How can a binder cover a largely helical surface where aromatic and aliphatic side chains lie among charged groups and backbone atoms that need polar partners? That is the problem posed by this site on a bacterial DUF6922 domain-containing protein. Every structure and outcome here is computed, and none has been measured.

The target: MKKTMKLPRSLKPIFWSNNLNHLNIYKNKNYIIHQILIYGTMVDIRWLFKTYSKKEIIGVFVNKPSKNYPAEVYHFIKNYLLNLKNLELEADKYVTSVSGPVRQRASRSF

The starting nanobody: QLQLVESGGGLVQPGGSLRLSCEASGFTFSSRLEGWYRQAPGKQRELVAYIYGEMGIFYADSVKGRFTISRDNAKNTVYLQMNSLRPEDTAIYYCAKLGRYGPPGLGRYWGKGTPVTVSS

Predicted structure:
């Protein structure tokens, strides 16, 4: 059965560059998952797990990395939310190295 | 404009304790992550502890059991209680808050840092 295509209006700030009504949970799955993992509050993350299975979310996170994560967000998502402490991933494929007020590098020790 | 001000750093002997505070001034904003980082001379800045919304509190292995992070929402202040301090804890300690919205990096705010020196 096809779930409704309409994302909650509370997600609009997370998808600031998109018309929320044009996002499709099947077509835009990789993008939606990463944006919510990167920017979402607990409420948004709860919606994410109601919309996609944990296996789907892990599959996107592991196999389709996005280099937009602050280091501490990557650490939390990988090790505590998705429970992937024992899986070696290349943090450089996720953690942004953008200069400015935050200077984050991948860390091997958490 | 939001400003983060750390305090409570100083010189302490090994085995001693310090309590760091990070007070936000200006206006309150919704944050999803509040944390403490440290940077020793010549080393990369490293995460020490953070509070991730209502999901819990997390520590680096090097400080687990010795440091305690806490938050007083009424005072808009985050604390780091540092016990059993060691010389390798010597660093400048920074607090940071990560907001909910915006492109990567836009919602992060840093304090100016408070130096901590652990030596006899």
């Amino acid at each position: 059965m096809k779930k409704t295509m309409k994302l909650p209006r509370s997600l609009k700030p997370i998808f600031w560059s998109n018309n929320l009504n044009h996002l499709n949970i099947y077509k835009n799955k990789n993008y939606i998952i990463h944006q919510i993992l990167i920017y979402g509050t607990m409420v948004d993350i709860r919606w994410l797990f109601k919309t996609y299975s944990k296996k789907e979310i892990i599959g996107v996170f592991v196999n389709k990395p996005s280099k937009n994560y602050p280091a501490e967000v990557y650490h939390f998502i990988k090790n505590y939310l998705l429970n992937l402490k024992n899986l070696e991933l290349e943090a450089d494929k996720y953690v942004t190295s953008v200069s400015g007020p935050v200077r984050q590098r991948a860390s091997r020790s958490f | 404009q939001l400003q983060l001000v750390e305090s409570g750093g100083g010189l302490v002997q090994p085995g001693g304790s310090l309590r760091l505070s990070c007070e936000a001034s200006g206006f309150t904003f919704s944050s999803r992550l509040e944390g403490w980082y440290r940077q020793a001379p010549g080393k990369q800045r490293e995460l020490v502890a953070y509070i991730y919304g209502e999901m819990g509190i997390f520590y680096a292995d090097s400080v687990k059991g010795r440091f305690t992070i806490s938050r007083d929402n009424a005072k808009n202040t985050v604390y780091l209680q540092m016990n059993s301090l060691r010389p390798e804890d010597t660093a400048i300690y920074y607090c940071a808050k990560l907001g909910r919205y915006g492109p990567p990096g836009l919602g992060r705010y840093w304090g100016k840092g408070t130096p901590v020196t652990v030596s006899s």

Each mutant is made from the baseline, the best nanobody so far, and compared with it.

Problem: What does Leu98→His do in CDR3?

Solution: It is predicted to weaken binding and is dropped. Leu98 rests against target Pro70, whereas the mutant cannot be placed with confidence. A polar ring may be a poor partner for proline's hydrocarbon surface.

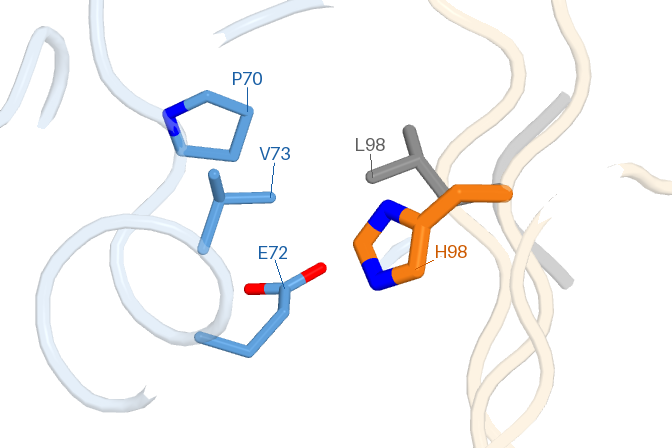
Leu98→His near target Pro70, Glu72 and Val73, with the old side chain gray, the new one orange and target residues blue. In every panel, a dashed line is a polar contact in that particular model; the text goes by what most predictions agree on, which may be fewer bonds.

Problem: How does Arg32→Met fare in CDR1?

Solution: It is predicted to be harmless but no gain, so arginine stays. Methionine still touches target Tyr39 but gives up the hydrogen bond to the target's Ile38 backbone. A new contact between binder Tyr52 and target Val73 may compensate.

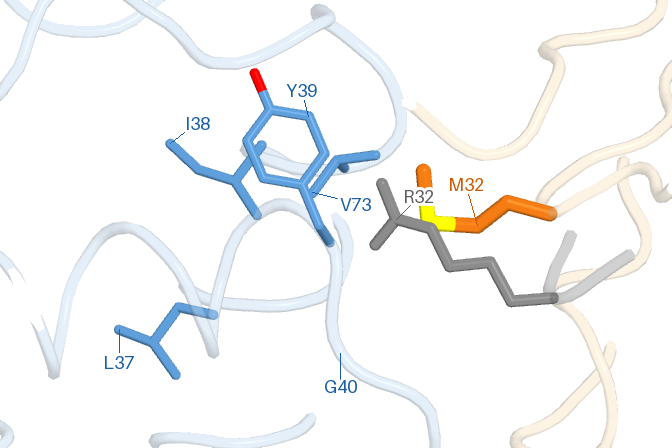
Arg32→Met beside target Ile38, Tyr39 and Gly40.

Problem: What follows from Phe58→Val in CDR2?

Solution: The mutant is predicted to bind far better and becomes the baseline. Both side chains meet target Phe76 and Tyr80, but with valine the nanobody shifts and its Tyr52 reaches target Val73. The smaller hydrophobic group probably lets CDR2 settle more comfortably against the helix.

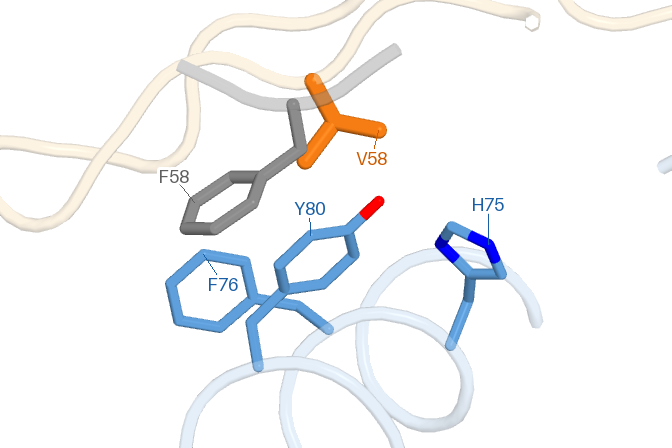
Phe58→Val beside target His75, Phe76 and Tyr80.

Problem: What about Gly56→Val, also in CDR2?

Solution: This is expected to hurt, and glycine stays. Glycine only grazes target Phe76, while valine lies against both it and target Tyr80. However, binder Tyr50 loses a hydrogen bond to the target's Glu72 backbone, and binder Tyr52 and Met55 leave target Val73 and Phe76, respectively. The added bulk seems to displace its neighbors.

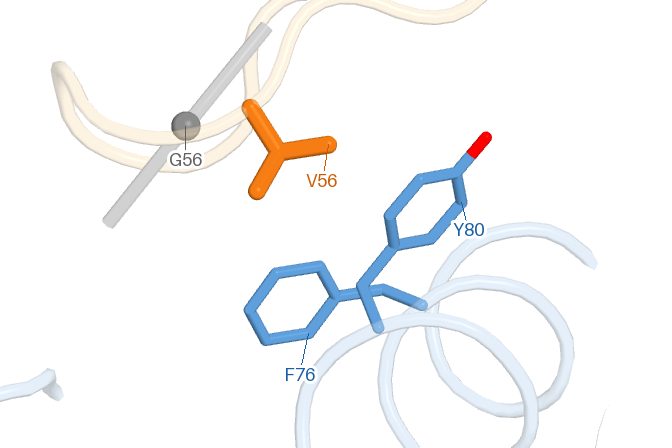
Gly56→Val beside target Phe76 and Tyr80.

Problem: How does CDR2 respond to Tyr52→Gln?

Solution: The mutant scores far below the baseline and is discarded. Tyrosine covers target Val73 and Phe76, and with glutamine no reliable arrangement emerges. A flexible amide presumably cannot replace a broad ring on this hydrophobic patch.

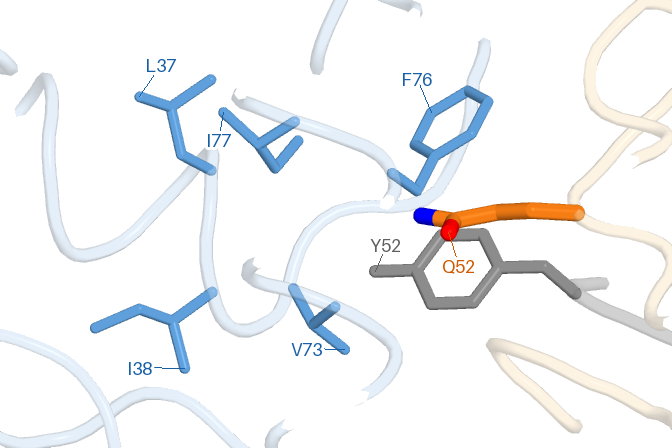
Tyr52→Gln near target Ile38, Val73, Phe76 and Ile77.

Problem: What happens when Tyr50→Leu in CDR2 accompanies Gly105→His in CDR3?

Solution: The pair is predicted to be very harmful, and neither mutation is kept. Tyr50 lies against target Glu72 and Phe76 and hydrogen-bonds to the target's His75 and Glu72 backbone, while Gly105 has no lasting contact. The mutant's placement is uncertain. Losing tyrosine's ring and hydroxyl is a plausible cause, but the two effects cannot be separated.

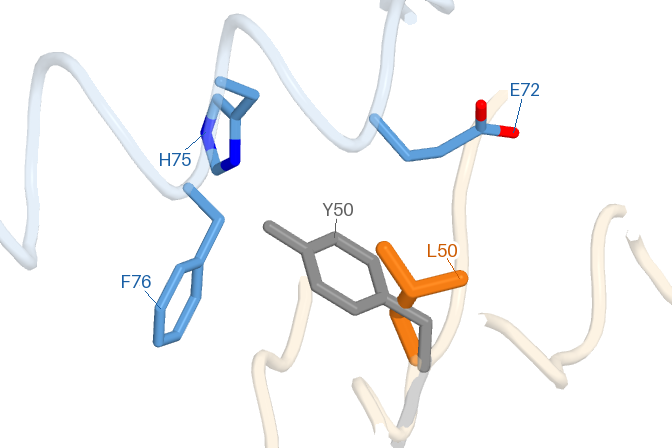
Tyr50→Leu laid onto the baseline's pose, near target Glu72, His75 and Phe76.

Problem: What is the effect of Pro104→Trp in CDR3?

Solution: It scores about level with the baseline, which stands. Proline touches target Asn68, whereas tryptophan merely brushes target Gln104, so the large ring apparently finds little to cover.

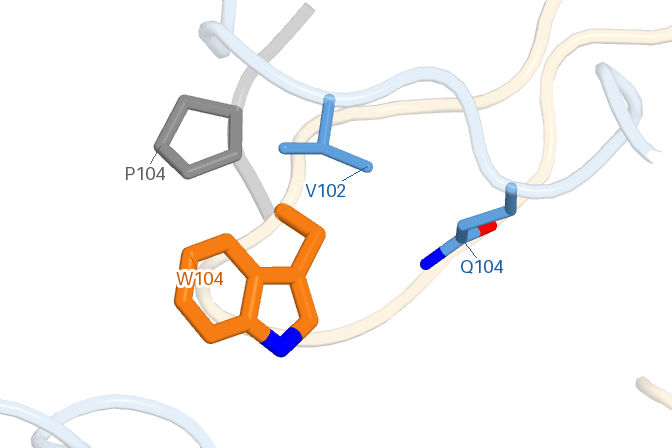
Pro104→Trp near target Val102 and Gln104, with the old binder laid onto the new pose.

Problem: How does Pro104→Gly compare?

Solution: It is predicted to bind worse than the baseline and is set aside. The contact with target Asn68 disappears, and glycine finds no steady partner, although binder Arg32 gains a hydrogen bond to the target's Gly40 backbone. Loosening the loop without anchoring it may be costly.

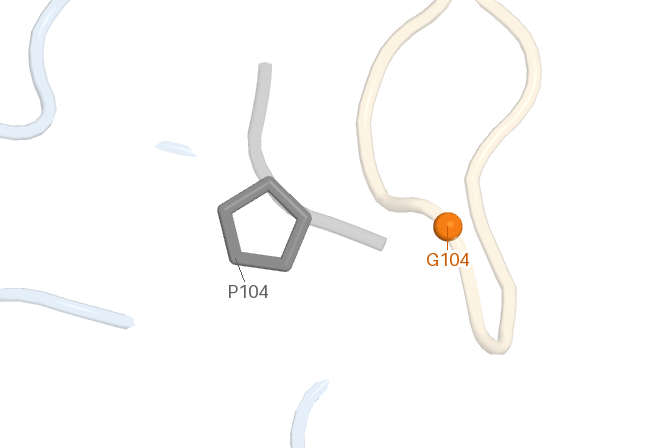
Pro104→Gly, with the old binder laid onto the new pose and no target residue close enough to draw.

Problem: What does Arg32→Val do in CDR1?

Solution: It is predicted to be neutral and is not adopted. Valine loses arginine's contacts with target Ile38 and Tyr39, and binder Tyr101 leaves target Pro13. Meanwhile binder Arg100 gains a hydrogen bond to the target's Tyr39 backbone, perhaps balancing the losses.

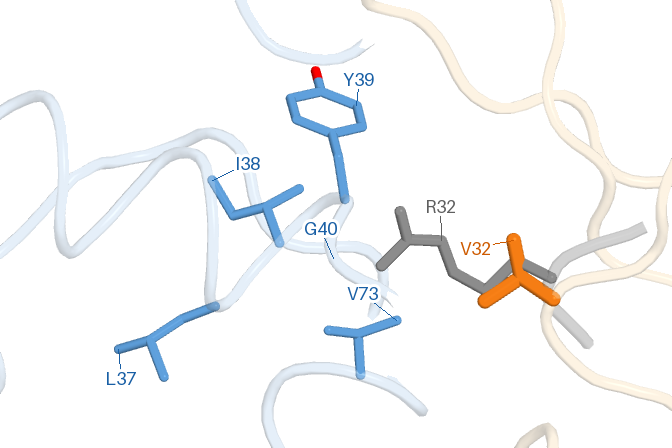
Arg32→Val beside target Ile38, Tyr39 and Gly40.

Problem: What comes of Tyr52→Phe in CDR2?

Solution: Removing the hydroxyl is predicted to be harmless, without displacing the baseline. Phenylalanine keeps the contacts with target Val73 and Phe76. Elsewhere, binder Arg32 and Arg100 gain hydrogen bonds to the target backbone, and binder Tyr101 loses target Pro13. Set beside the glutamine mutant, this suggests that the ring is what matters.

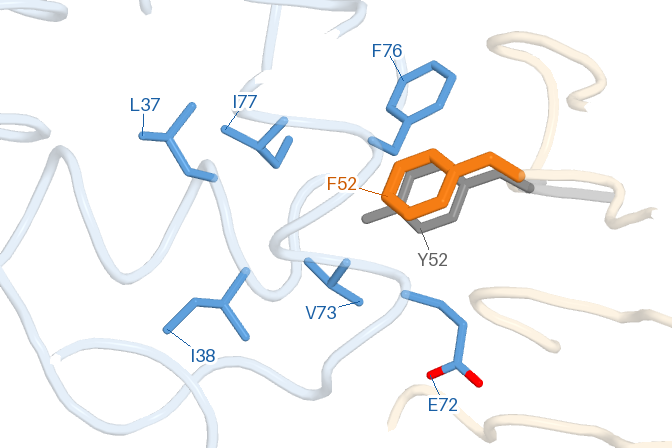
Tyr52→Phe near target Ile38, Val73, Phe76 and Ile77.

Problem: How does Tyr50→Lys fare in CDR2?

Solution: It is predicted to weaken binding greatly, so tyrosine remains. Tyrosine's contacts with target Glu72, His75 and Phe76 give way to a complex that cannot be modelled confidently. Lysine can donate hydrogen bonds, but its charged, flexible chain probably cannot stand in for a flat ring.

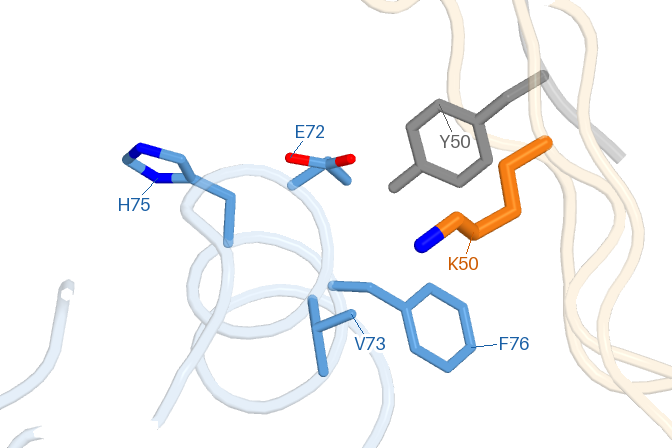
Tyr50→Lys near target Glu72, His75 and Phe76.

Problem: What do Leu106→Phe and Gly107→Glu do together in CDR3?

Solution: They are predicted to be helpful, and both enter the baseline. Leucine has no stable contact, but phenylalanine reaches target Tyr39 and Pro70. Binder position 107 lacks a steady partner before and after. As the pose shifts, binder Arg32 bonds to the target's Gly40 backbone, binder Tyr50 loses its bond to the target's Glu72 backbone, and binder Lys64 nears the like-charged target Lys85, among other changes. The new aromatic packing may outweigh the costs, though neither mutation is tested alone.

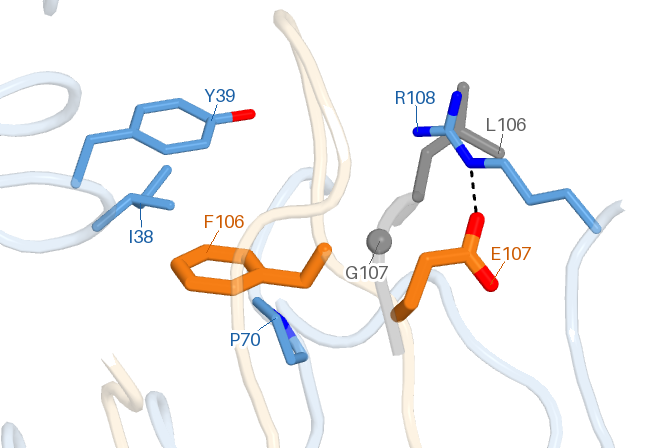
Leu106→Phe and Gly107→Glu with target Ile38, Tyr39, Pro70 and Arg108.

Problem: What results from Tyr50→Ala in CDR2 with Arg100→Phe in CDR3?

Solution: This mutant scores far below the baseline and is rejected. Beforehand, Tyr50 packs against and hydrogen-bonds to target His75 and Phe76, the latter bond going to the backbone, and Arg100 leans on target Tyr39. Afterward, no dependable pose is found. The result fits a need for Tyr50, although the other mutation may contribute.

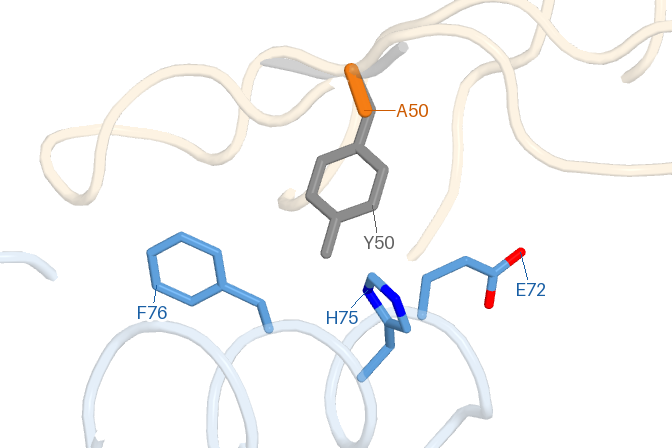
Tyr50→Ala laid onto the baseline's pose, near target Glu72, His75 and Phe76.

Problem: What follows from Val58→Trp in CDR2?

Solution: It is expected to hurt badly, and valine stays. Valine fits against target Phe76 and Tyr80, while the tryptophan mutant has no convincing placement. Predictions worsen from valine to phenylalanine to tryptophan, which suggests limited room.

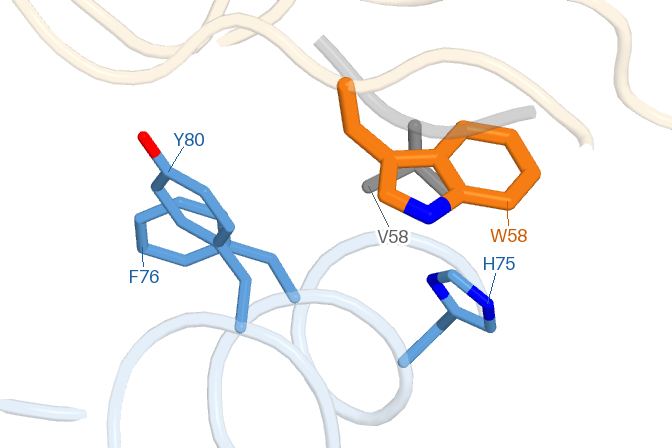
Val58→Trp beside target His75, Phe76 and Tyr80.

Problem: What does Met55→Val do in the same loop?

Solution: The mutant is predicted to bind worse and is dropped. Methionine spans target Met42, Ile45 and Phe76, but valine reaches only the first. Length seems to matter here, and a new contact between binder Pro104 and target Tyr39 apparently does not make up the loss.

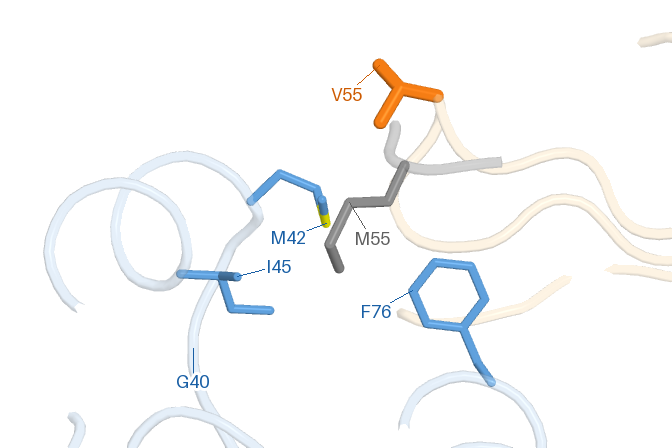
Met55→Val near target Met42, Ile45 and Phe76.

Problem: How does Pro104→Gly fare in CDR3 of the present baseline?

Solution: Here it is predicted to strengthen binding and is kept. Proline's contact with target Trp16 gives way to a hydrogen bond between glycine's backbone and target Tyr39. Binder Leu98 also meets target Glu72, and binder Arg108 bonds to the target's Val98 backbone. The same mutation is expected to hurt without binder Phe106 and Glu107, so flexibility may pay only when the surrounding loop brings a partner within reach.

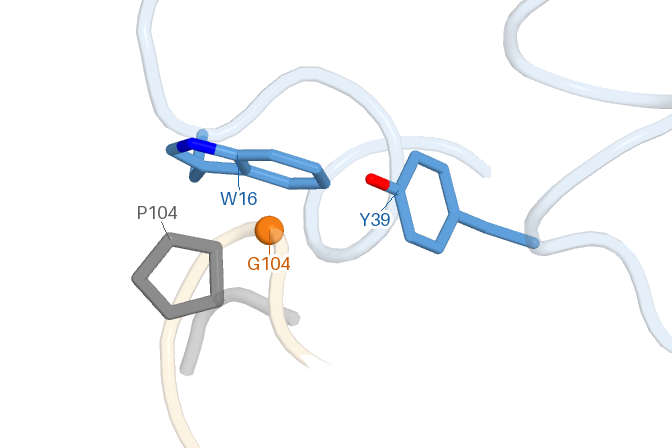
Pro104→Gly beside target Trp16 and Tyr39.

The best design overall carries Phe58→Val, Pro104→Gly, Leu106→Phe and Gly107→Glu. It has a confidently modelled interface and is predicted to bind far better than the start.

Its sequence: QLQLVESGGGLVQPGGSLRLSCEASGFTFSSRLEGWYRQAPGKQRELVAYIYGEMGIVYADSVKGRFTISRDNAKNTVYLQMNSLRPEDTAIYYCAKLGRYGPGGFERYWGKGTPVTVSS

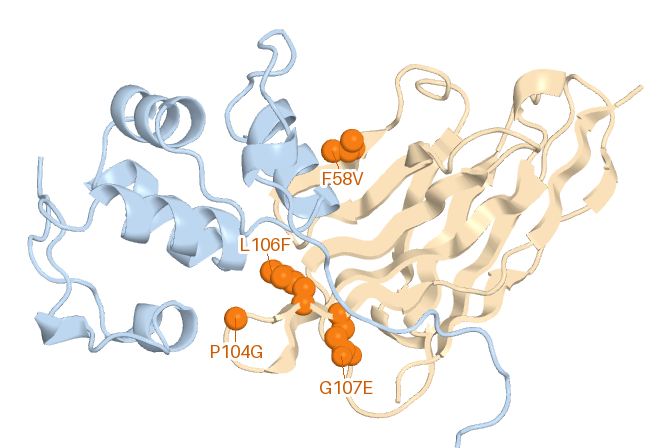
The final complex, with the target pale blue, the binder pale orange and side chains that differ from the start as orange spheres.

For this target, the predictions favor a CDR2 fitted around target Phe76: tyrosine at binder position 50 for packing and hydrogen bonds, an aromatic ring at 52, a long hydrophobic chain at 55, glycine at 56 and a compact hydrophobic group at 58. In CDR3 they favor Leu98 against target Pro70, and Phe106 near target Tyr39 together with Glu107 and, in that setting, Gly104. Binder Arg108 forms a salt bridge with target Glu72 in both the starting and final designs, though its importance is untested, while binder position 32 tolerates methionine or valine.

The predictions argue against bulk at binder positions 56 and 58, a shorter chain at 55, histidine at 98, and losing the ring at 50 or 52.